# Editing a minibinder against ribosomal protein uS8c

The binder covers a patch of uS8c where strands, loops and helices meet, with oily side chains in the middle and charged ones around the rim. The target is a small ribosomal subunit protein from flowering plants (Mesangiospermae), and the binder is a 91-residue helical protein that meets it mainly through helices 2 and 3.

Target: MQFFPGYISMVRVSVLNDALKSMYNAEKRGKRQVMIRPSSKVIIKFLLVMQKHGYIGEFEYVDDHRAGKIVVELNGRLNKCGVISPRFDVGIKEIEPWTARLLPSRQFGYIVLTTSAGIMDHEEARRKNVGGKVLGFFY

Starting binder: EPDFSKMSEEELREHARELIREFLERMDEFGGADEDLEGEAFSFLIRLSKFDLRYYDELASAFRVYMTSDDPEVRERALRDFKEYLKKILQ

Predicted structure:
């Protein structure tokens, strides 16, 4: 048994978690598309990072006169993705030591952060010399 | 999260043990492989990295095997190894 429905209503984390679970499950099943609902700015920005690195194809926002939907093209390159919860702040000096030990390899894997300069992967955060809160991962 | 710069060596050690005990309880609640637990393990290991614990590299290795394998037997073995190393840190 998971959690009481009320506990899961912590909206922002729960919504991103559901979106990433849907994408992972669809990719595992060999689907070529997945629909994510509801949409959110955090989800869209996470998808932009994944797309930048080639792990997903194009995606399109669809106005359903509610919270919106996103249709994402899957290209078979996404091995896994998920949220990292609970969130907590990491400093720029803290990122490399644990990413080197926890990500599957140097060539695969990105940590997605929310920073004062926006949502970005850990490599961009290092280049911009910013820390932030850890959101999730993909590889 | 507590301010670790204000904690004694003994207080830091006990805090790390508390995190481990809490996570072991979480693992028993789920009975193993749950996608939500994977993200919690990730967060747990990042937080645990601050304590310079014995067996941390072994924990990280078991975690990576668990997260990257699709073989149920490999995943189950990695989970057992992970729990065993946590228990060794508790002594």
């Amino acid at each position: 048994m998971q959690f009481f429905p009320g506990y899961i209503s912590m909206v922002r984390v729960s919504v991103l978690n559901d979106a990433l679970k849907s994408m992972y499950n669809a990719e595992k099943r060999g689907k070529r598309q997945v629909m994510i609902r509801p949409s959110s700015k955090v989800i869209i920005k996470f998808l932009l990072v994944m797309q930048k690195h080639g792990y997903i194809g194009e995606f399109e926002y669809v106005d359903d006169h509610r919270a919106g939907k996103i249709v994402v093209e899957l290209n078979g390159r996404l091995n896994k993705c998920g949220v990292i919860s609970p969130r907590f702040d990491v400093g720029i000096k803290e990122i490399e030591p644990w990413t080197a030990r926890l990500l599957p390899s140097r060539q695969f894997g990105y940590i997605v952060l929310t920073t004062s300069a926006g949502i970005m992967d850990h490599e961009e955060a290092r280049r911009k010399n910013v820390g932030g809160k850890v959101l999730g991962f993909f590889y | 999260e507590p301010d670790f710069s204000k904690m004694s060596e003994e207080e830091l050690r006990e805090h790390a043990r508390e995190l481990i005990r809490e996570f072991l309880e979480r693992m028993d609640e789920f009975g193993g492989a749950d996608e939500d637990l994977e993200g919690e393990a990730f967060s747990f290991l990042i937080r645990l990295s601050k304590f310079d614990l014995r067996y941390y590299d072994e924990l990280a290795s078991a975690f990576r095997v668990y997260m990257t394998s699709d073989d149920p037997e490999v995943r189950e073995r990695a989970l057992r190894d992970f729990k065993e190393y946590l228990k060794k840190i508790l002594q």

Every structure and change in binding described here is computed, not measured. All edits are to the binder, and each design builds on the running best.

## I46→M/K50→R/T68→A

On helix 2, I46 rests against target I84, F88 and W98, and K50 grazes target E94. On helix 3, T68 touches target P104 and Y139. How would these edits shift binding? It is predicted to strengthen, and all three carry forward.

M46 adds target I111 and V134, plus a backbone hydrogen bond to W98. R50 lies against target F88, bonds to D89's backbone and forms a salt bridge with E94. A68 loses contact. Longer reach at 46 and 50 plausibly helps, though neither is isolated.

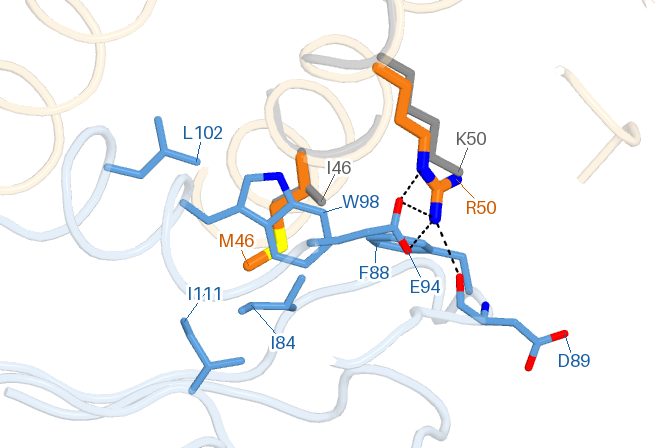
I46→M/K50→R near target I84, F88, E94 and W98, with old side chains gray, new ones orange and target residues blue. The close-ups each come from a single predicted structure, whose polar contacts are dashed; the text counts only contacts that most of the models share.

## R50→V/Y56→W/R64→Y

R50 holds target F88, D89 and E94. On helix 3, Y56 leans on target R101, while R64 bonds to that residue's backbone and touches L102. Does this variant enhance binding? No, predicted binding falls sharply.

No reliable pose emerges. Valine cannot form R50's salt bridge, but the bulkier rings could also be responsible.

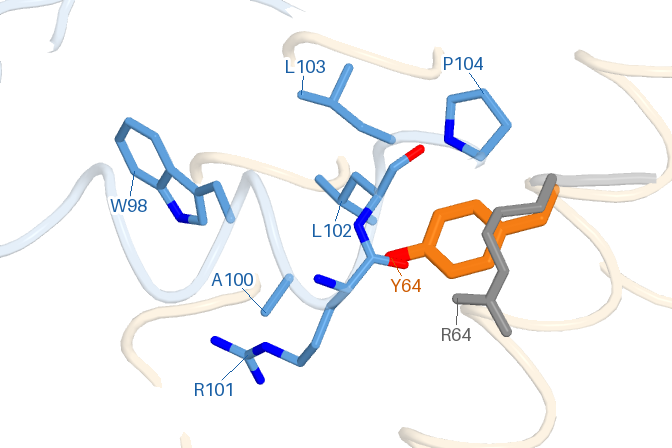
R64→Y overlaid on the earlier pose, near target R101 and L102.

## E40→G

E40, on helix 2, shares a backbone hydrogen bond with target S85. How does the glycine variant stack up against the running best? Behind it, in the prediction.

G40 hardly reaches S85, and binder G39 loses its own bond there. A second consecutive glycine may loosen the helix.

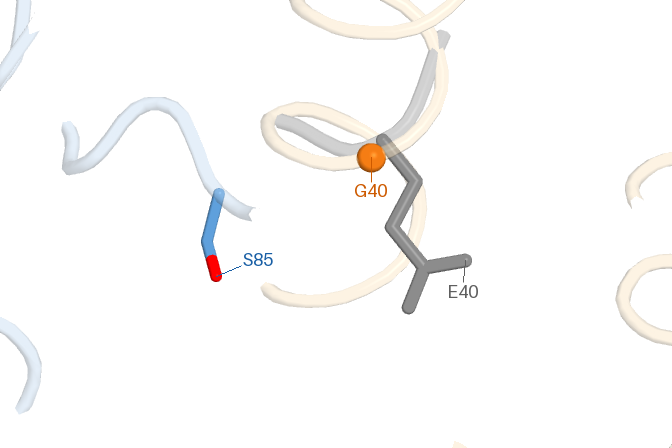
E40→G beside target S85.

## M46→H

M46 nestles among target I84, F88, W98, I111 and V134. Is histidine expected to increase affinity? No, a large decrease is expected.

H46 hydrogen-bonds to target W98 and keeps F88, but loses the other three. A rigid, polar ring probably suits this greasy pocket poorly.

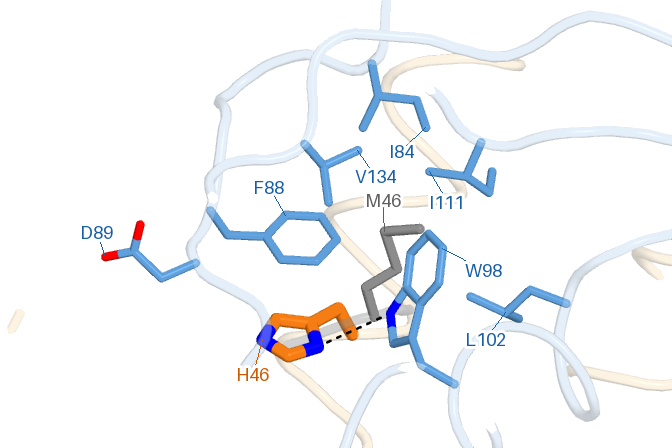
M46→H among target I84, F88, W98, I111 and V134.

## F4→A/E14→A/E35→Q/R64→K

Binder F4, in a loop, and E14, on helix 1, make no lasting contact. E35, on helix 2, skims target K21, and R64 holds target R101 and L102. Do these edits compromise binding? No, they are a predicted improvement, and all four are kept.

Q35 settles against target K21 and Y24, while K64 bonds to target L103's backbone. Either could contribute, as could an indirect effect of the alanines.

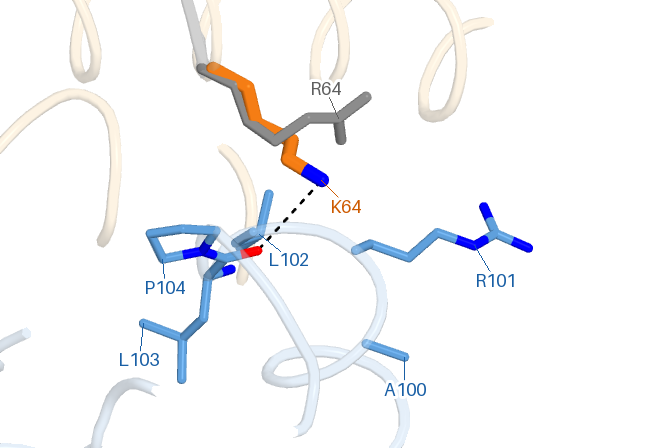
R64→K near target R101, L102 and L103.

## S43→G

S43, on helix 2, touches target S85 and bonds to P86's backbone. How would binding shift with glycine here? It would probably strengthen, so this becomes the running best.

G43 only brushes target I84, S85 and F88, while Q35 gains a hydrogen bond to target N25. Removing the side chain may let the helix seat better, though the contacts do not establish that.

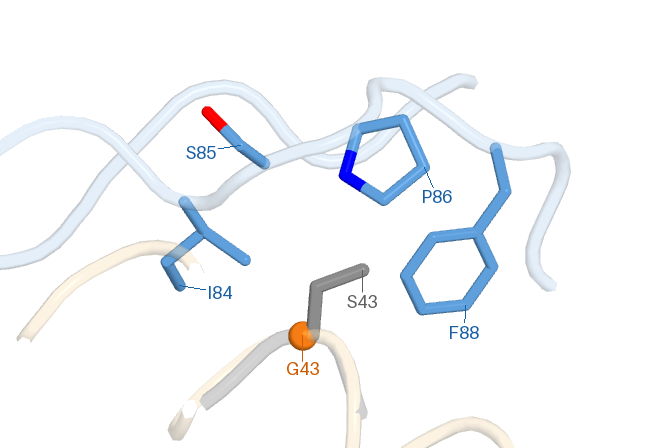
S43→G beside target I84, S85, P86 and F88.

## G39→V/D57→N/K64→H/D70→M

G39 bonds to target S85's backbone, and D57 grazes target R101. K64 now holds target R101 and L102, and loop residue D70 engages target Y24 and K28. Does this variant enhance binding? No, the modelled loss is large.

The pose is uncertain. Valine may crowd the close backbone approach, and methionine cannot replace D70's salt bridge.

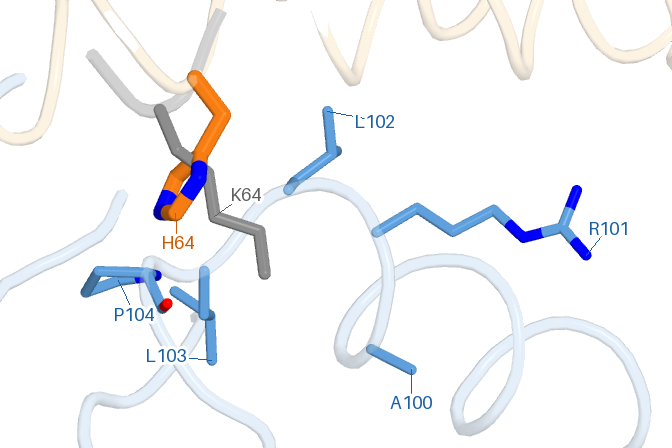
K64→H near target R101 and L102.

## Q35→A/E38→I/F42→L/D70→Y

Q35 meets target K21 and N25, E38 pairs with target K80, and D70 holds target Y24 and K28. F42, on helix 2, sits among target I84, L102, L103 and F137. How does this variant compare with the running best? It is predicted to fall far behind.

The binder shifts, L42 lands on target P104 and Y139, and the other three lose contact. Stripping polar anchors while shrinking a central side chain probably unseats it.

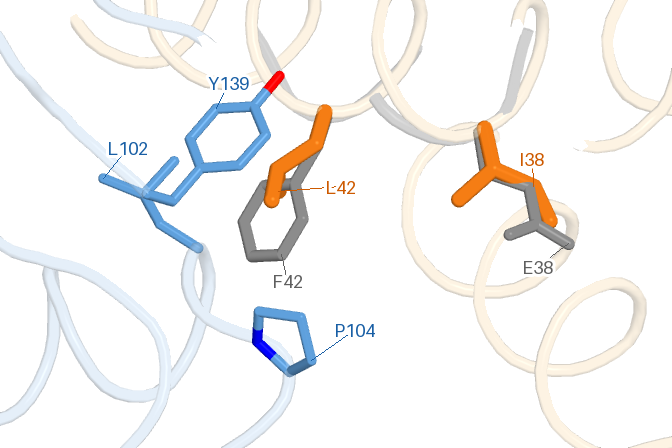
F42→L/E38→I near target L102, P104 and Y139, with the old binder overlaid on the new pose.

## Q35→Y/F42→Y/L45→I/M67→F

Q35 touches target K21 and N25, and F42 occupies the oily center. L45, on helix 2, meets target L102, while M67, on helix 3, meets target K80 and F137. Is affinity expected to rise? No, it is expected to drop steeply.

Y42 keeps only target L102, F67 keeps only K80, I45 disengages and Y35 makes glancing contact. Tyrosine's hydroxyl may be unwelcome in the center, among other possible causes.

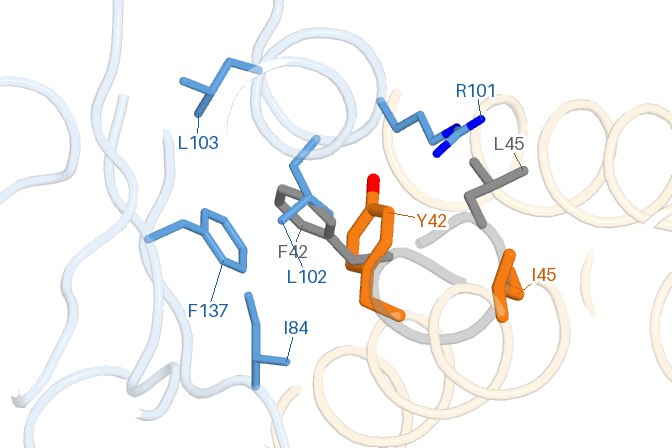
F42→Y/L45→I near target I84, L102 and F137.

## E38→D/Y66→F/M67→F

E38 pairs with target K80, Y66 on helix 3 has no steady partner, and M67 covers target K80 and F137. Do these edits compromise binding? No, the prediction matches the running best, which stays in place.

D38 keeps the salt bridge, F66 grazes target K80, and F67 spreads across target L103, P104, F137 and Y139. M46 loses its bond to target W98 and its contact with I111, perhaps offsetting those gains.

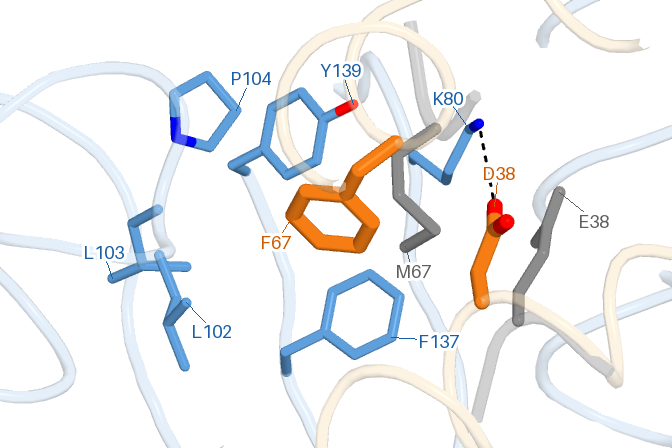
M67→F/E38→D near target K80, F137 and Y139.

## Q35→E/M46→I/R50→K/K64→R

These edits restore starting residues. Q35 currently meets target K21 and N25, M46 fills its pocket, R50 holds target F88, D89 and E94, and K64 holds target R101 and L102. How would binding shift? It would likely weaken greatly.

E35 gains a salt bridge with target K28, and R64 keeps the bond to R101. However, I46 misses target I111 and V134, and K50 scarcely reaches D89 and E94, again suggesting that reach matters.

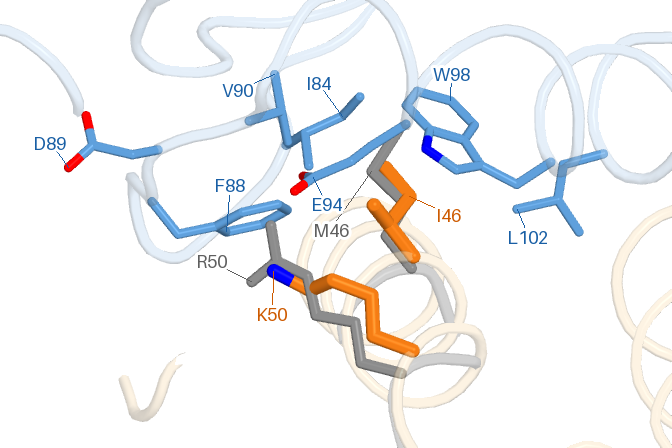
M46→I/R50→K near target F88, D89, E94 and W98.

## Q35→L/F42→M/K64→R/M67→I

Q35 bonds to target N25 and K64 to target R101, while F42 and M67 share target F137. Does this variant enhance binding? No, computed binding is much weaker.

L35 packs against target K21, Y24 and C81, but it and R64 lose those hydrogen bonds. M42 lets go of target L103, and I67 of F137. Several small losses may add up.

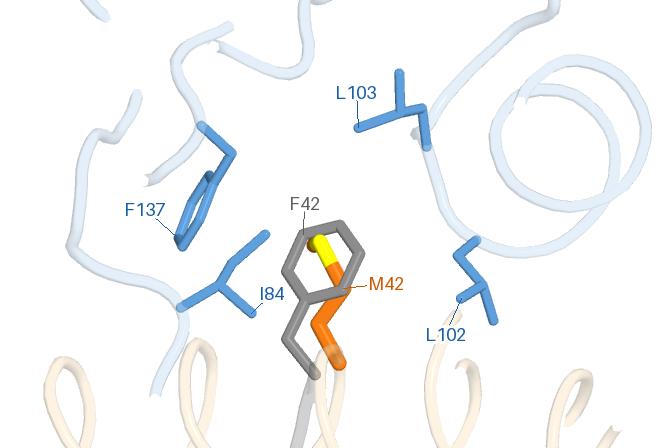
F42→M among target I84, L102, L103 and F137.

## L12→K/M67→F/K88→L

Binder L12 (helix 1) and K88 (helix 4) have no steady target partners, while M67 lies on target K80 and F137. Where does this variant stand against the running best? Far behind, by prediction.

F67 makes a backbone bond to target K80 but loses F137. K12 and L88 remain out of contact, though they could affect the binder's fold.

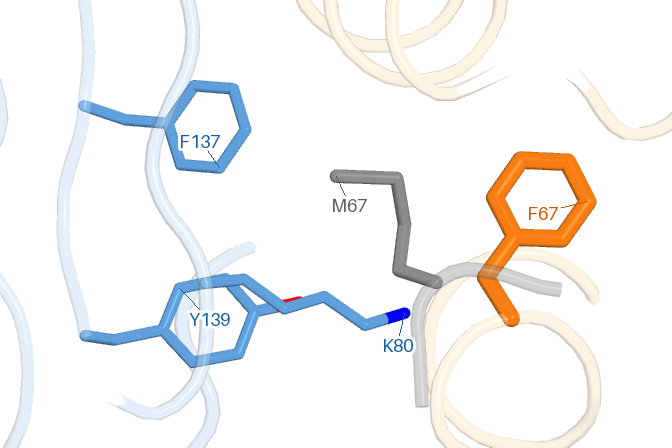
M67→F near target K80, F137 and Y139.

## F42→W/R47→F/Y56→R/K64→I

F42 sits in the center, R47 on helix 2 touches target P86 and F88, and Y56 and K64 both contact target R101. Is an affinity increase expected? No, a large decrease is.

No dependable pose is found. Tryptophan may overfill the center, and R56 could repel target R101.

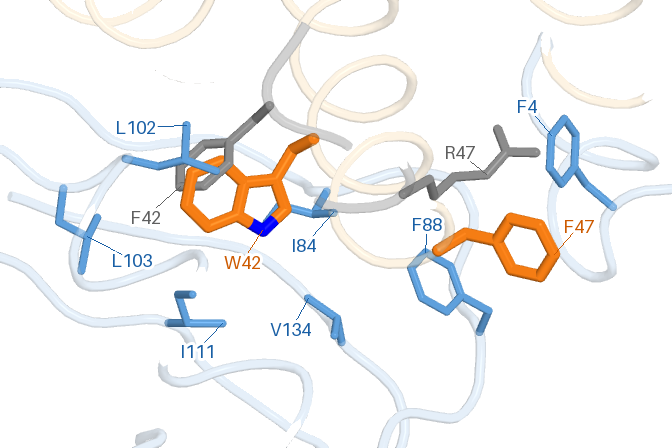
F42→W/R47→F near target I84, F88 and L102.

## M67→F

Here M67, which rests on target K80 and F137, changes alone. Does that compromise binding? Yes, severely, according to the prediction.

F67 only skims target K80 and Y139, while M46 and D70 lose hydrogen bonds to target W98 and Y24. Flexible methionine seems easier to accommodate, although the ring was tolerated alongside E38→D/Y66→F.

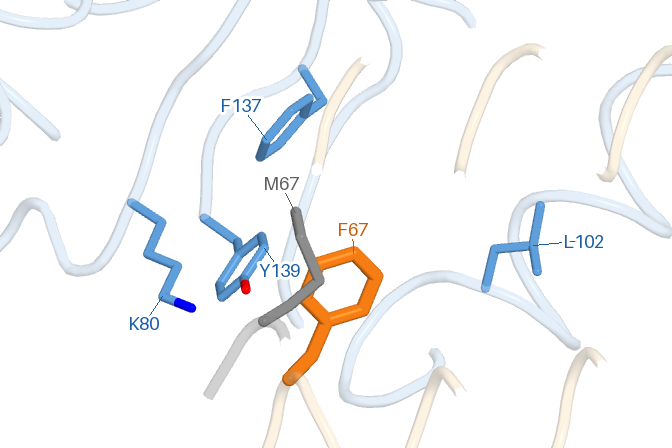
M67→F beside target K80, L102, F137 and Y139.

## R17→A/F42→M/F51→Y/K64→R

Binder R17 (helix 1) and F51 (helix 2) make no lasting contact. F42 touches target I84, L102, L103 and F137, and K64 holds target R101 and L102. How would binding shift? It would likely weaken.

A17 and Y51 stay disengaged. R64 adds target L103, but M42 keeps only I84 and F137, so the ring's broad face may be missed.

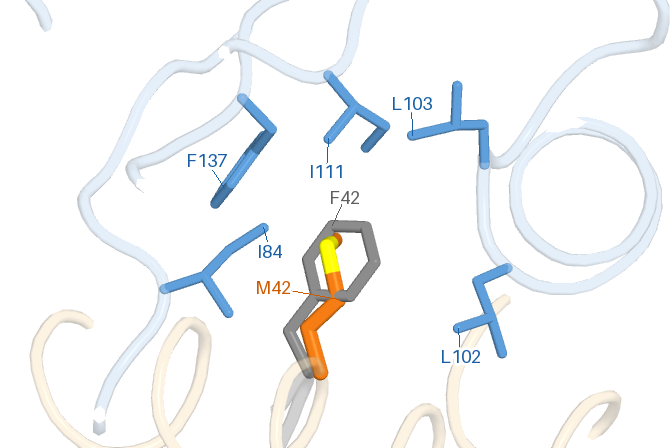
F42→M near target I84, L102, L103 and F137.

## E38→D

E38 forms a salt bridge with target K80. Does the shorter acid enhance binding? No, predicted binding is essentially unaltered, and the running best stands.

D38 keeps the bridge, suggesting that either length will do. Its neutral result also points to Y66→F, or the combination, as what earlier offset M67→F.

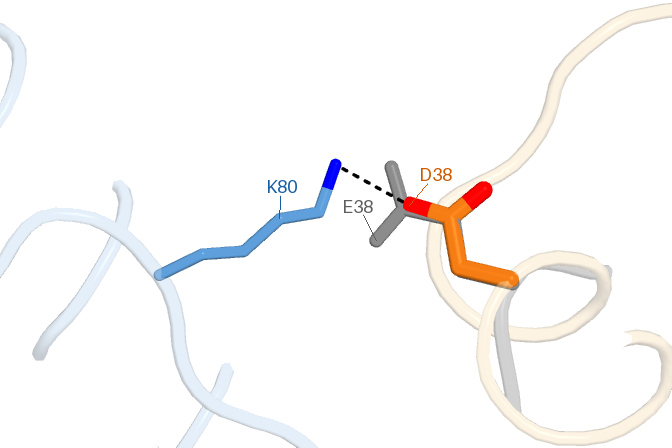
E38→D beside target K80.

## What this target wants

The overall best design carries F4→A/E14→A/E35→Q/S43→G/I46→M/K50→R/R64→K/T68→A. It has a confidently modelled interface and is predicted to bind far better than the start.

Final binder: EPDASKMSEEELRAHARELIREFLERMDEFGGADQDLEGEAFGFLMRLSRFDLRYYDELASAFKVYMASDDPEVRERALRDFKEYLKKILQ

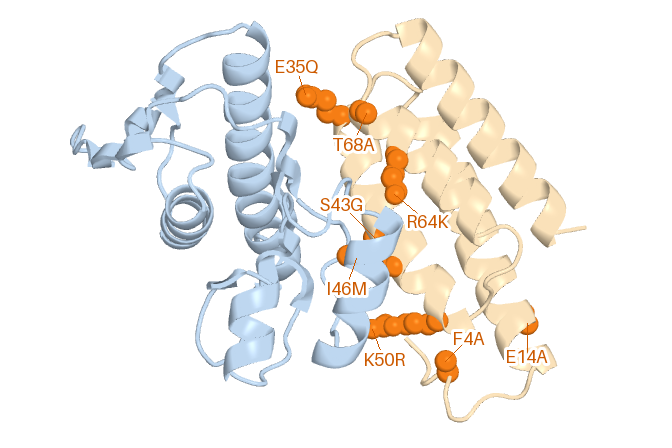
The final complex, with the target pale blue, the binder pale orange and changed side chains as orange spheres.

The predictions favor a hydrophobic center: binder F42 against target I84, L102 and F137, a long, flexible M46 reaching target I111 and V134, and M67 over target K80 and F137. Along helix 2, they favor glycine at 43 and keeping G39 and E40 near target S85.

At the rim, they favor R50 facing target D89 and E94, either acid at 38 facing target K80, and Q35, K64 and D70 as polar partners. Apart from position 38, that evidence comes from combined edits.

The clearest edits to avoid are M46→H, E40→G and M67→F on its own. Every design that replaces F42 also falls behind in predicted binding, though always in company with other edits.